# Mutating an antibody against a Sulfolobales peptidase A2 domain-containing protein

Target sequence: MSLNPSKKTLKVIKFSDFYGNLIPLLKIRFECPKLGRDKLVLGLIDTGSRYTVVNKYTANECFTEDEMRSRYVDRVIINNREYYRYSFRFSFPQLDEISWNFNAAIIEYNPYPEEIVPAVILGREDFLRNIIVCMYKSEWMTLYID

Starting antibody Fv, with heavy (HC) and light (LC) chains each numbered sequentially: VH: QVQLQESGPGLVKPSETLSLTCTVSGFSTSRYNHHWVRQAPGKGLEWLGVILPNGKTKYNTPFTSRLTISVDTSKNQFSLKLSSVTAADTAVYYCARVPGLQFDHWGQGTLVTVSS VL: EIVLTQSPDFQSVTPKEKVTITCRASQSVDFLFHWYQQKPDQSPKLLIKHTEELASGIPSRFSGSGSGTDFTLTINSLEAEDAATYYCQQFQGSQMTFGQGTKLEIK

Co-folded model of the target and the binder:
Amino acid sequence: MSLNPSKKTLKVIKFSDFYGNLIPLLKIRFECPKLGRDKLVLGLIDTGSRYTVVNKYTANECFTEDEMRSRYVDRVIINNREYYRYSFRFSFPQLDEISWNFNAAIIEYNPYPEEIVPAVILGREDFLRNIIVCMYKSEWMTLYID
Amino acid sequence: QVQLQESGPGLVKPSETLSLTCTVSGFSTSRYNHHWVRQAPGKGLEWLGVILPNGKTKYNTPFTSRLTISVDTSKNQFSLKLSSVTAADTAVYYCARVPGLQFDHWGQGTLVTVSS
Amino acid sequence: EIVLTQSPDFQSVTPKEKVTITCRASQSVDFLFHWYQQKPDQSPKLLIKHTEELASGIPSRFSGSGSGTDFTLTINSLEAEDAATYYCQQFQGSQMTFGQGTKLEIK
């Protein structure tokens, strides 16, 4: 594991404040062919999630069923349920517009948790394998791209 | 079909409590953040506060001592109480739904006049 | 508290012209920045969400842009029906705030 910043950009990003709840969110340009442009959404950095997840409502807004079929990758088990994963492009304005293709499951979850509705949950296997994240007292995080 | 409708007295005397109810249909009050916004005649929009699905409330700073927002999930209603009103509280009061971070549905608004 | 200051407060405009309304935040805000249109005696209507995304049913002559402290609403070819008051709105720092409004009238 490299914690050496000499290879990659160091970024310092504040947690987002939602009614006093401080949340580690990143801005994402999510590809959205049905809109004819990328859609700006919020991604939650979630060390508790093995897989990256795209909210079903966001995926449906951006892709047709035919487009989704062409992006199919594999099947995974999440909370004892089977989900299909698909390949999507994610770009990160706060990280110098770096772009990655991640595999993500499409899951329907409540559009409003108590104080936030993230469109993307950034998991360990795709997102966190490509980046070092240090969190300071739920106020700041520093990100290093390796 | 999503609808929000404000109801309550249109006239309130100074120093008394303004009380309004928002009745919603087409969605459950337990699923969304519920806001109150007001607009004094000829003026702009002013956010008053919010109640979250878990019952937690946040109020705009000038109103923290006078404002109470509550929800009755069994009636699919949420309410506003503003105590110790003055003529400055005369406004159209809107209830609104926020599924995420923007106001996507508004009630029609109800004018409340504070006058003796 | 984050204060939103719109410019201009009022503008009399000719149909088919391009109109630009600005909104400046007192502190840097995220792209969670929205615009609303309010016609006389009506409730506000969501126009632009997340800085640049048109709300459902909004004509493509409307556009939004900006970042940090400076945000812009543009109407590329004004129609008579666009006479209204426009409000910016932000969500950051545990508060929701609105700009003071920009009233557009047709000449």
């Amino acid at each position: 594991m490299s914690l050496n910043p000499s290879k990659k950009t160091l970024k310092v990003i504040k947690f987002s404040d939602f009614y006093g709840n401080l949340i580690p969110l990143l801005k994402i340009r999510f590809e959205c062919p049905k809109l004819g442009r990328d859609k700006l959404v919020l991604g939650l950095i979630d060390t508790g999630s093995r897989y990256t997840v795209v909210n079903k409502y966001t995926a449906n807004e951006c892709f047709t069923e035919d487009e989704m079929r062409s992006r199919y990758v594999d099947r995974v088990i999440i909370n004892n349920r089977e989900y299909y994963r698909y390949s999507f492009r994610f770009s990160f304005p706060q990280l110098d517009e770096i772009s990655w293709n991640f595999n993500a499951a499409i899951i329907e979850y409540n559009p409003y948790p108590e104080e936030i509705v993230p469109a993307v949950i950034l998991g360990r296997e795709d997102f966190l394998r490509n980046i070092i994240v240090c969190m300071y007292k739920s106020e700041w995080m520093t990100l290093y791209i390796d | 079909q999503v609808q929000l409708q404000e109801s309550g007295p249109g006239l309130v005397k100074p120093s008394e409590t303004l009380s309004l109810t928002c009745t919603v249909s087409g969605f459950s009050t337990s699923r969304y953040n519920h806001h109150w916004v007001r607009q004094a005649p000829g003026k702009g929009l002013e956010w008053l506060g919010v109640i979250l699905p878990n019952g937690k409330t946040k109020y705009n700073t000038p109103f923290t001592s006078r404002l109470t927002i509550s929800v009755d999930t069994s009636k699919n209603q949420f309410s506003l109480k503003l105590s110790s009103v003055t003529a400055a509280d005369t406004a159209v009061y809107y209830c609104a739904r926020v599924p995420g971070l923007q106001f996507d549905h508004w009630g029609q608004g109800t004018l409340v006049t504070v006058s003796s | 508290e984050i204060v939103l200051t719109q410019s201009p407060d009022f503008q009399s405009v000719t149909p088919k012209e391009k109109v630009t309304i600005t909104c400046r935040a007192s502190q840097s805000v995220d792209f969670l920045f929205h615009w609303y249109q309010q016609k006389p005696d009506q409730s506000p209507k969501l126009l632009i969400k997340h800085t640049e995304e048109l709300a459902s049913g909004i004509p493509s002559r409307f556009s939004g842009s900006g970042s940090g402290t400076d945000f812009t609403l543009t109407i590329n070819s004004l129609e008579a029906e666009d006479a209204a008051t426009y409000y910016c709105q932000q969500f950051q720092g545990s508060q929701m705030t609105f700009g003071q409004g920009t009233k557009l009238e047709i000449k």

All structures and effects on binding here are computed, so they are plausible estimates rather than measurements.

## HC V98L/G100S

Does HC V98L/G100S weaken predicted binding?

Prediction: No, it strengthens it, and this variant becomes the reference, the design that further mutations build on. The starting antibody has no reliable placement. Now HC L98 grazes target E115 and HC S100 has no steady partner, too little contact to explain the gain.

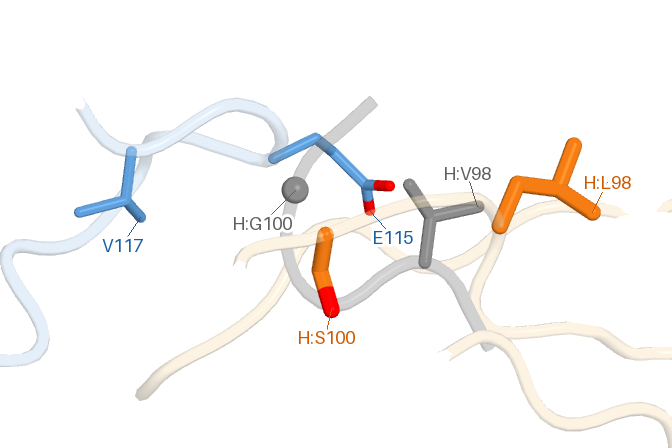
HC V98L/G100S near target E115 and V117, with old side chains gray, new ones orange and target residues blue. In every panel, a dashed line is a polar contact in that particular model; the text counts only contacts that most of the models share.

## HC L98I/P99N

Suppose HC L98I/P99N is present. Do we expect a poorer binder?

Prediction: Yes, a poorer one. Both original residues only brush target E115, yet reliable docking disappears. Replacing proline may loosen the CDR-H3 loop.

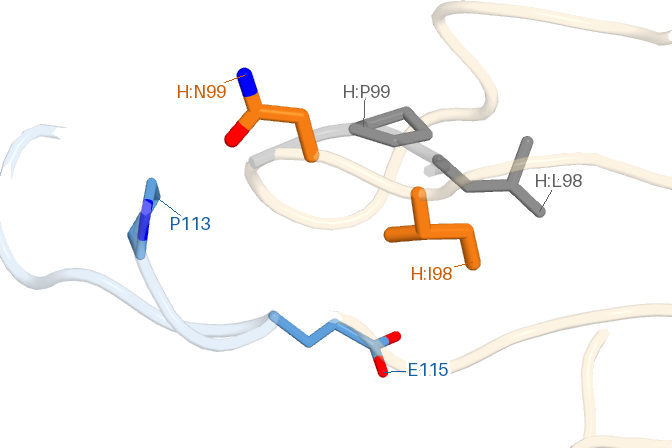
HC L98I/P99N near target P113 and E115.

## HC S30T/N33V

Is HC S30T/N33V a weaker or stronger predicted partner?

Prediction: Weaker, it appears. In CDR-H1, T30 loses serine's faint contact with target Y112, while V33 rests against target E115 as asparagine does. Nonpolar valine may suit that acidic neighbor less.

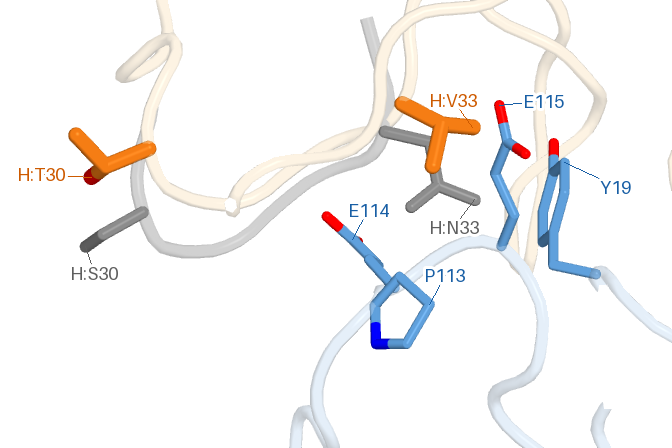
HC S30T/N33V near target Y19, P113, E114 and E115.

## HC S30R and LC D30N/F31Y

Does HC S30R with LC D30N/F31Y weaken predicted binding?

Prediction: Yes, it does. The reference's LC F31 lies against target K27, L40 and L42, where an added hydroxyl might fit poorly. The variant's placement is uncertain, and any of the mutations could be responsible.

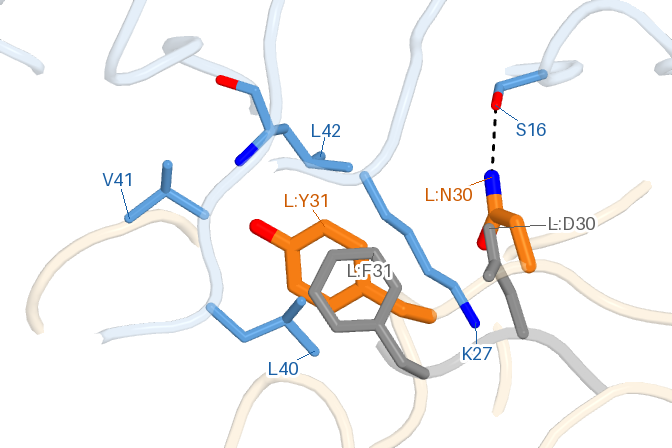
LC D30N/F31Y near target S16, K27, L40 and L42.

## LC D30Q/F31E/E52Q

Suppose we introduce LC D30Q/F31E/E52Q. Does modelled binding suffer?

Prediction: Yes, greatly, and no convincing arrangement remains. The mutations remove LC F31's ring and the charge that pairs LC E52 with target R29. Both losses plausibly matter.

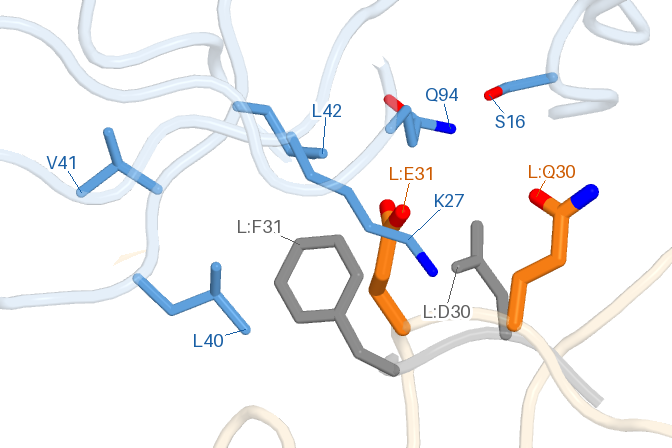
LC D30Q/F31E overlaid on the earlier pose, near target S16, K27, L40 and L42.

## HC L52R/P53L

Is HC L52R/P53L a weaker or stronger predicted partner?

Prediction: Much weaker, without a dependable placement. In the reference's CDR-H2, L52 meets target Y19 and P53 meets target P113. Added charge and a less constrained backbone may disrupt these nonpolar contacts.

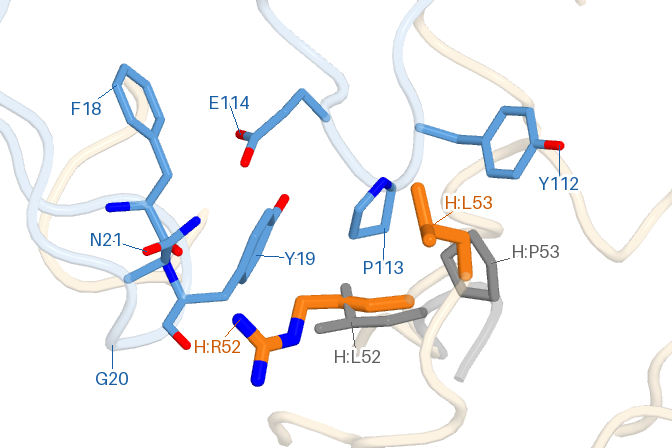
HC L52R/P53L overlaid on the earlier pose, near target Y19 and P113.

## HC R31S/N33P

Does HC R31S/N33P weaken predicted binding?

Prediction: Yes. HC position 31 stays peripheral, while position 33 extends its contacts from target E115 to Y19, P113 and E114. HC H35 switches its hydrogen bond from target E115 to Y19. Broader packing may not repay the lost bond.

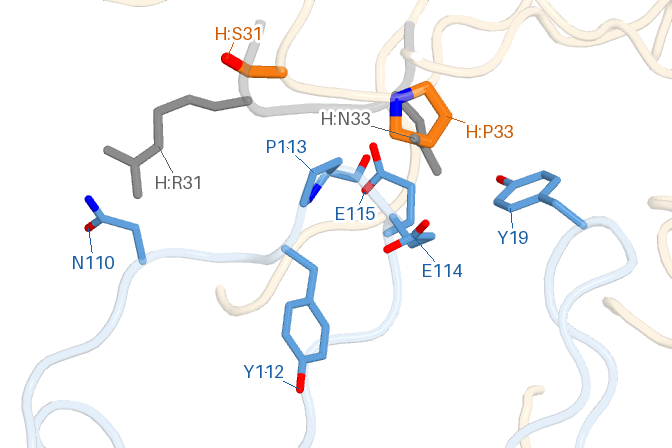
HC R31S/N33P near target Y19, Y112, P113 and E115.

## HC K58F and LC D30E/F91L

Suppose HC K58F joins LC D30E/F91L. Do we expect a poorer binder?

Prediction: No, a better one, which becomes the reference. HC F58 replaces lysine against target Y19, plausibly a better match of ring to ring. LC L91 keeps target Y19 but loses F18, and the longer LC E30 brushes target F15, D17 and K27 besides S16. LC G93 gains a backbone hydrogen bond with target D17. No single mutation can claim the credit.

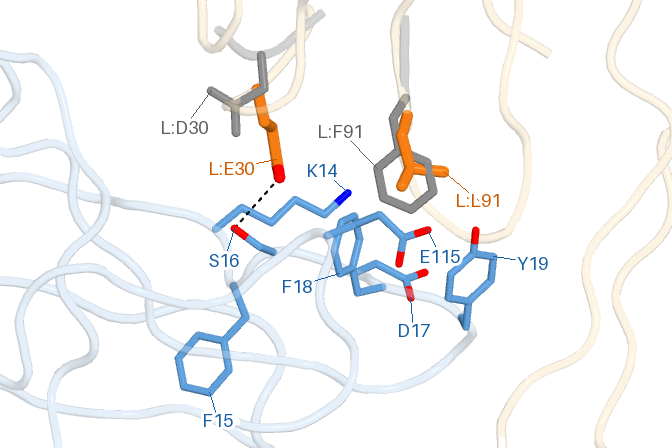
LC D30E/F91L near target S16, D17, F18 and Y19.

## HC F58Y/L101F

Is HC F58Y/L101F a weaker or stronger predicted partner?

Prediction: Weaker, it appears. HC Y58 adds a hydrogen bond to target Y19's backbone, and HC F101 reaches target N55 and Y57 besides V117. However, HC R97 loses its salt bridge with target E114, perhaps outweighing these gains.

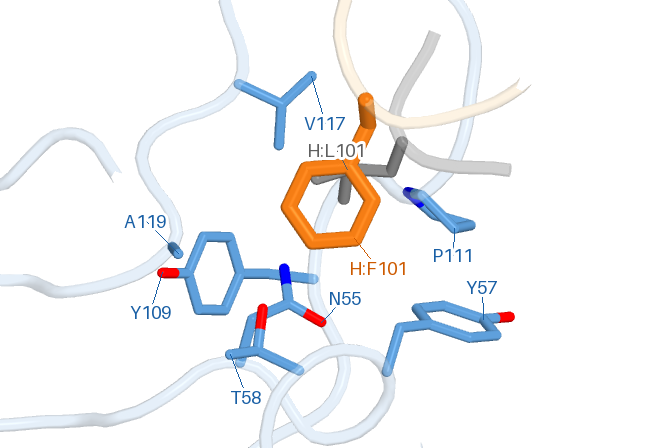
HC L101F near target N55, Y57 and V117.

## HC P53V/P99D/L101F

Does HC P53V/P99D/L101F weaken predicted binding?

Prediction: Yes, severely. The antibody shifts, and HC position 101 trades target V117 for hydrophobic F18, L25, L42 and I116. But HC R97's salt bridge breaks, and LC K49 approaches the similarly positive target K39. Removing two prolines may also unsettle the loops.

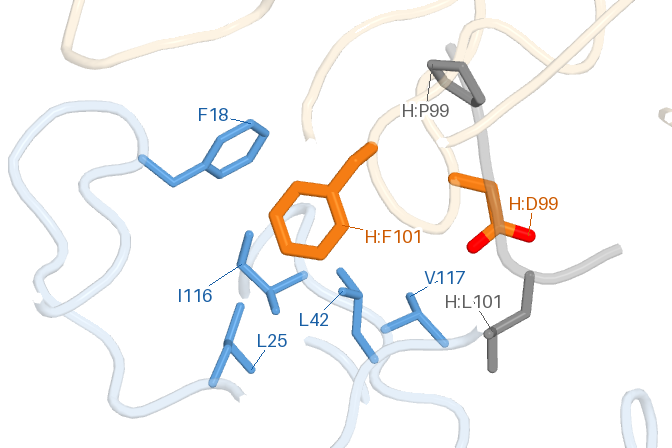
HC P99D/L101F near target F18, L25, L42 and I116, with the old binder overlaid on the new pose.

## HC L101F and LC T51A/S94T

Suppose HC L101F accompanies LC T51A/S94T. Does modelled binding suffer?

Prediction: Yes. HC position 101 still meets target V117, LC position 94 still meets target Y19, and LC position 51 still lacks a steady partner. These contacts leave the decline unexplained.

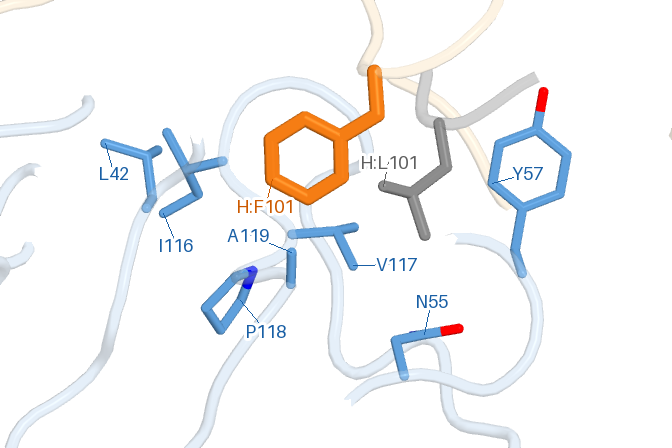
HC L101F near target L42, I116 and V117.

## HC L101F and LC F33L

Is HC L101F with LC F33L a weaker or stronger predicted partner?

Prediction: Apparently weaker. HC F101 keeps leucine's contact with target V117, and LC position 33 has no lasting contact either way. The larger side chain finds nothing new, but the contacts reveal no clear penalty.

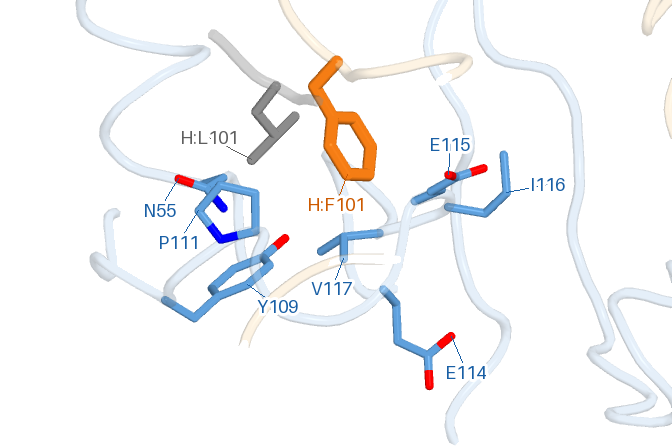
HC L101F near target N55, I116 and V117.

## HC R31S/N33P/S100F

Does HC R31S/N33P/S100F weaken predicted binding?

Prediction: Yes, sharply, and docking becomes unreliable. Proline cannot reproduce HC N33's hydrogen bond to target E115, and phenylalanine may be too bulky where HC S100 meets target E114.

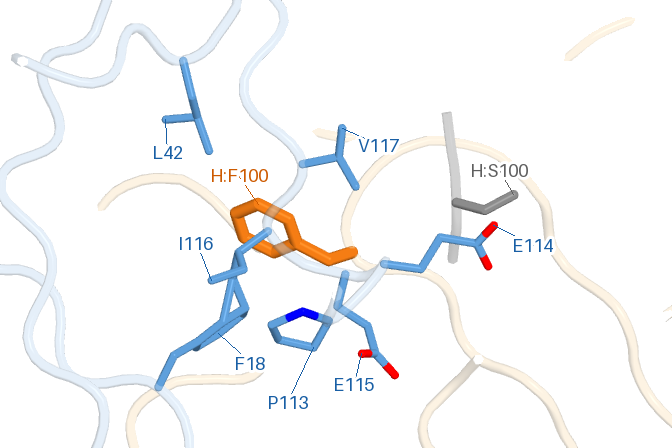
HC S100F overlaid on the earlier pose, near target E114, E115 and I116.

## HC L101F/Q102Y and LC F33L

Suppose HC L101F/Q102Y accompanies LC F33L. Do we expect a poorer binder?

Prediction: No, a better one, and it becomes the reference. The antibody shifts, moving HC position 101 from target V117 onto S16, F18, L25, L42 and I116, a largely hydrophobic patch suited to a ring. HC L98 gains target F18, HC P53 gains target P113, and LC E30 hydrogen-bonds to target K14's backbone. HC Y32 and N33 release target E114 and E115.

HC Q102Y alone separates this from the weaker HC L101F plus LC F33L variant, so it makes the difference in this background. Yet tyrosine loses glutamine's contact with target Y57 and finds no steady replacement, suggesting that it works indirectly by favoring the shift.

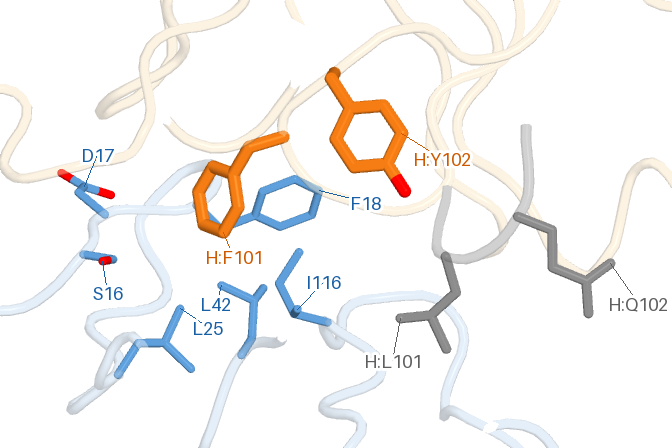
HC L101F/Q102Y near target F18, L25, L42 and I116, with the old binder overlaid on the new pose.

## HC F58V and LC H50M/E52W

Is HC F58V with LC H50M/E52W a weaker or stronger predicted partner?

Prediction: Far weaker. LC W52 lies against target K27, L40 and P93 but cannot form glutamate's salt bridges with target K27 and R29, probably the main cost. LC E53 also loses target L40. LC M50 keeps target L42 and adds a backbone hydrogen bond to K27, while HC V58 offers target Y19 a smaller surface.

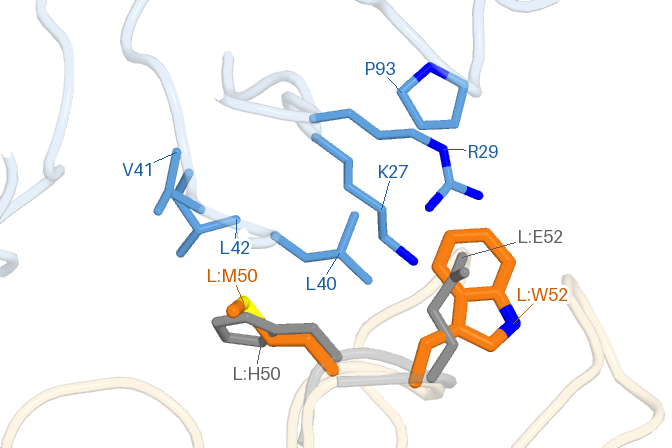
LC H50M/E52W near target K27, R29, L40 and L42.

## HC N54F/S100T

Does HC N54F/S100T weaken predicted binding?

Prediction: Yes, it does. HC N54 hydrogen-bonds to target E114, whereas phenylalanine merely skims target Y112 and E114. HC position 100 makes only light contacts either way, so the missing bond seems the likelier cause.

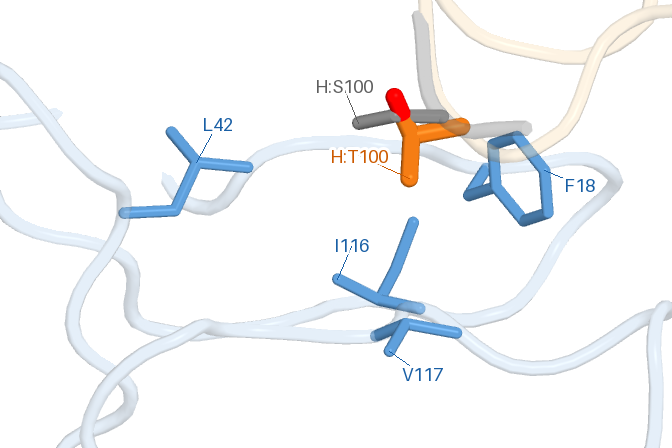
HC S100T near target F18, L42, I116 and V117.

## HC P99D and LC S94T

Suppose HC P99D joins LC S94T. Does modelled binding suffer?

Prediction: No, it improves, giving a new reference. LC T94, with its extra methyl group, settles against target Y19, which serine only grazes. HC position 99 still lacks a steady partner, but HC S100 now nestles against target I116. LC E30 loses its hydrogen bond to target K14. Both mutations also occur in losing variants, so any benefit may depend on context.

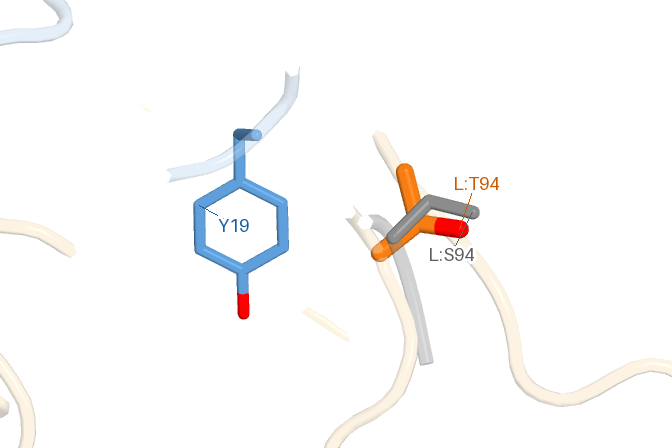
LC S94T beside target Y19.

## What does this target want?

The best design carries HC K58F/V98L/P99D/G100S/L101F/Q102Y and LC D30E/F33L/F91L/S94T. It is predicted to bind far better than the start, with a confidently modelled interface.

Final sequence: VH: QVQLQESGPGLVKPSETLSLTCTVSGFSTSRYNHHWVRQAPGKGLEWLGVILPNGKTFYNTPFTSRLTISVDTSKNQFSLKLSSVTAADTAVYYCARLDSFYFDHWGQGTLVTVSS VL: EIVLTQSPDFQSVTPKEKVTITCRASQSVEFLLHWYQQKPDQSPKLLIKHTEELASGIPSRFSGSGSGTDFTLTINSLEAEDAATYYCQQLQGTQMTFGQGTKLEIK

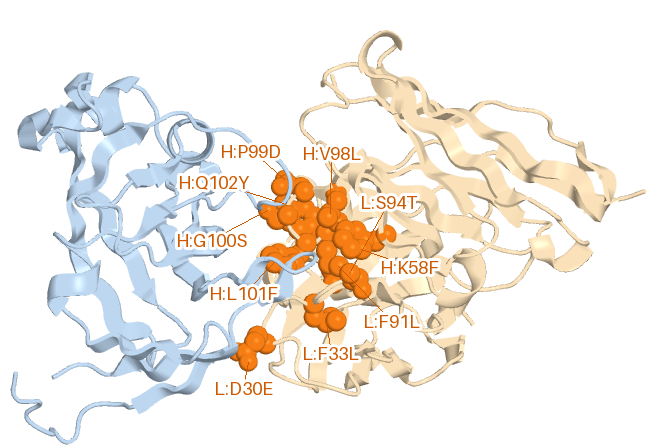
The final complex, with target pale blue, binder pale orange and side chains differing from the start as orange spheres.

The predictions favor hydrophobic packing in two places. HC V50, L52 and F58 join LC L91 and T94 around target Y19. Aromatic HC F101 covers target F18, L25, L42 and I116, with HC L98 and LC F31 on adjoining surface. HC F101 features in an improvement only alongside HC Y102.

They also favor matched polar groups: acidic LC E52 for target K27 and R29, acidic LC E53 for target R37 and K39, and a hydrogen-bond donor at HC 54 for target E114. LC Q92 and G93 secure the target backbone at D17, and G93 also at Y19.

Although mutations made together share the blame, the predictions argue against neutralizing LC E52, making LC F31 more polar, replacing HC L52 or P53, removing HC N54's amide, or enlarging HC S100. They favor added packing that preserves salt bridges and hydrogen bonds or makes up for their loss.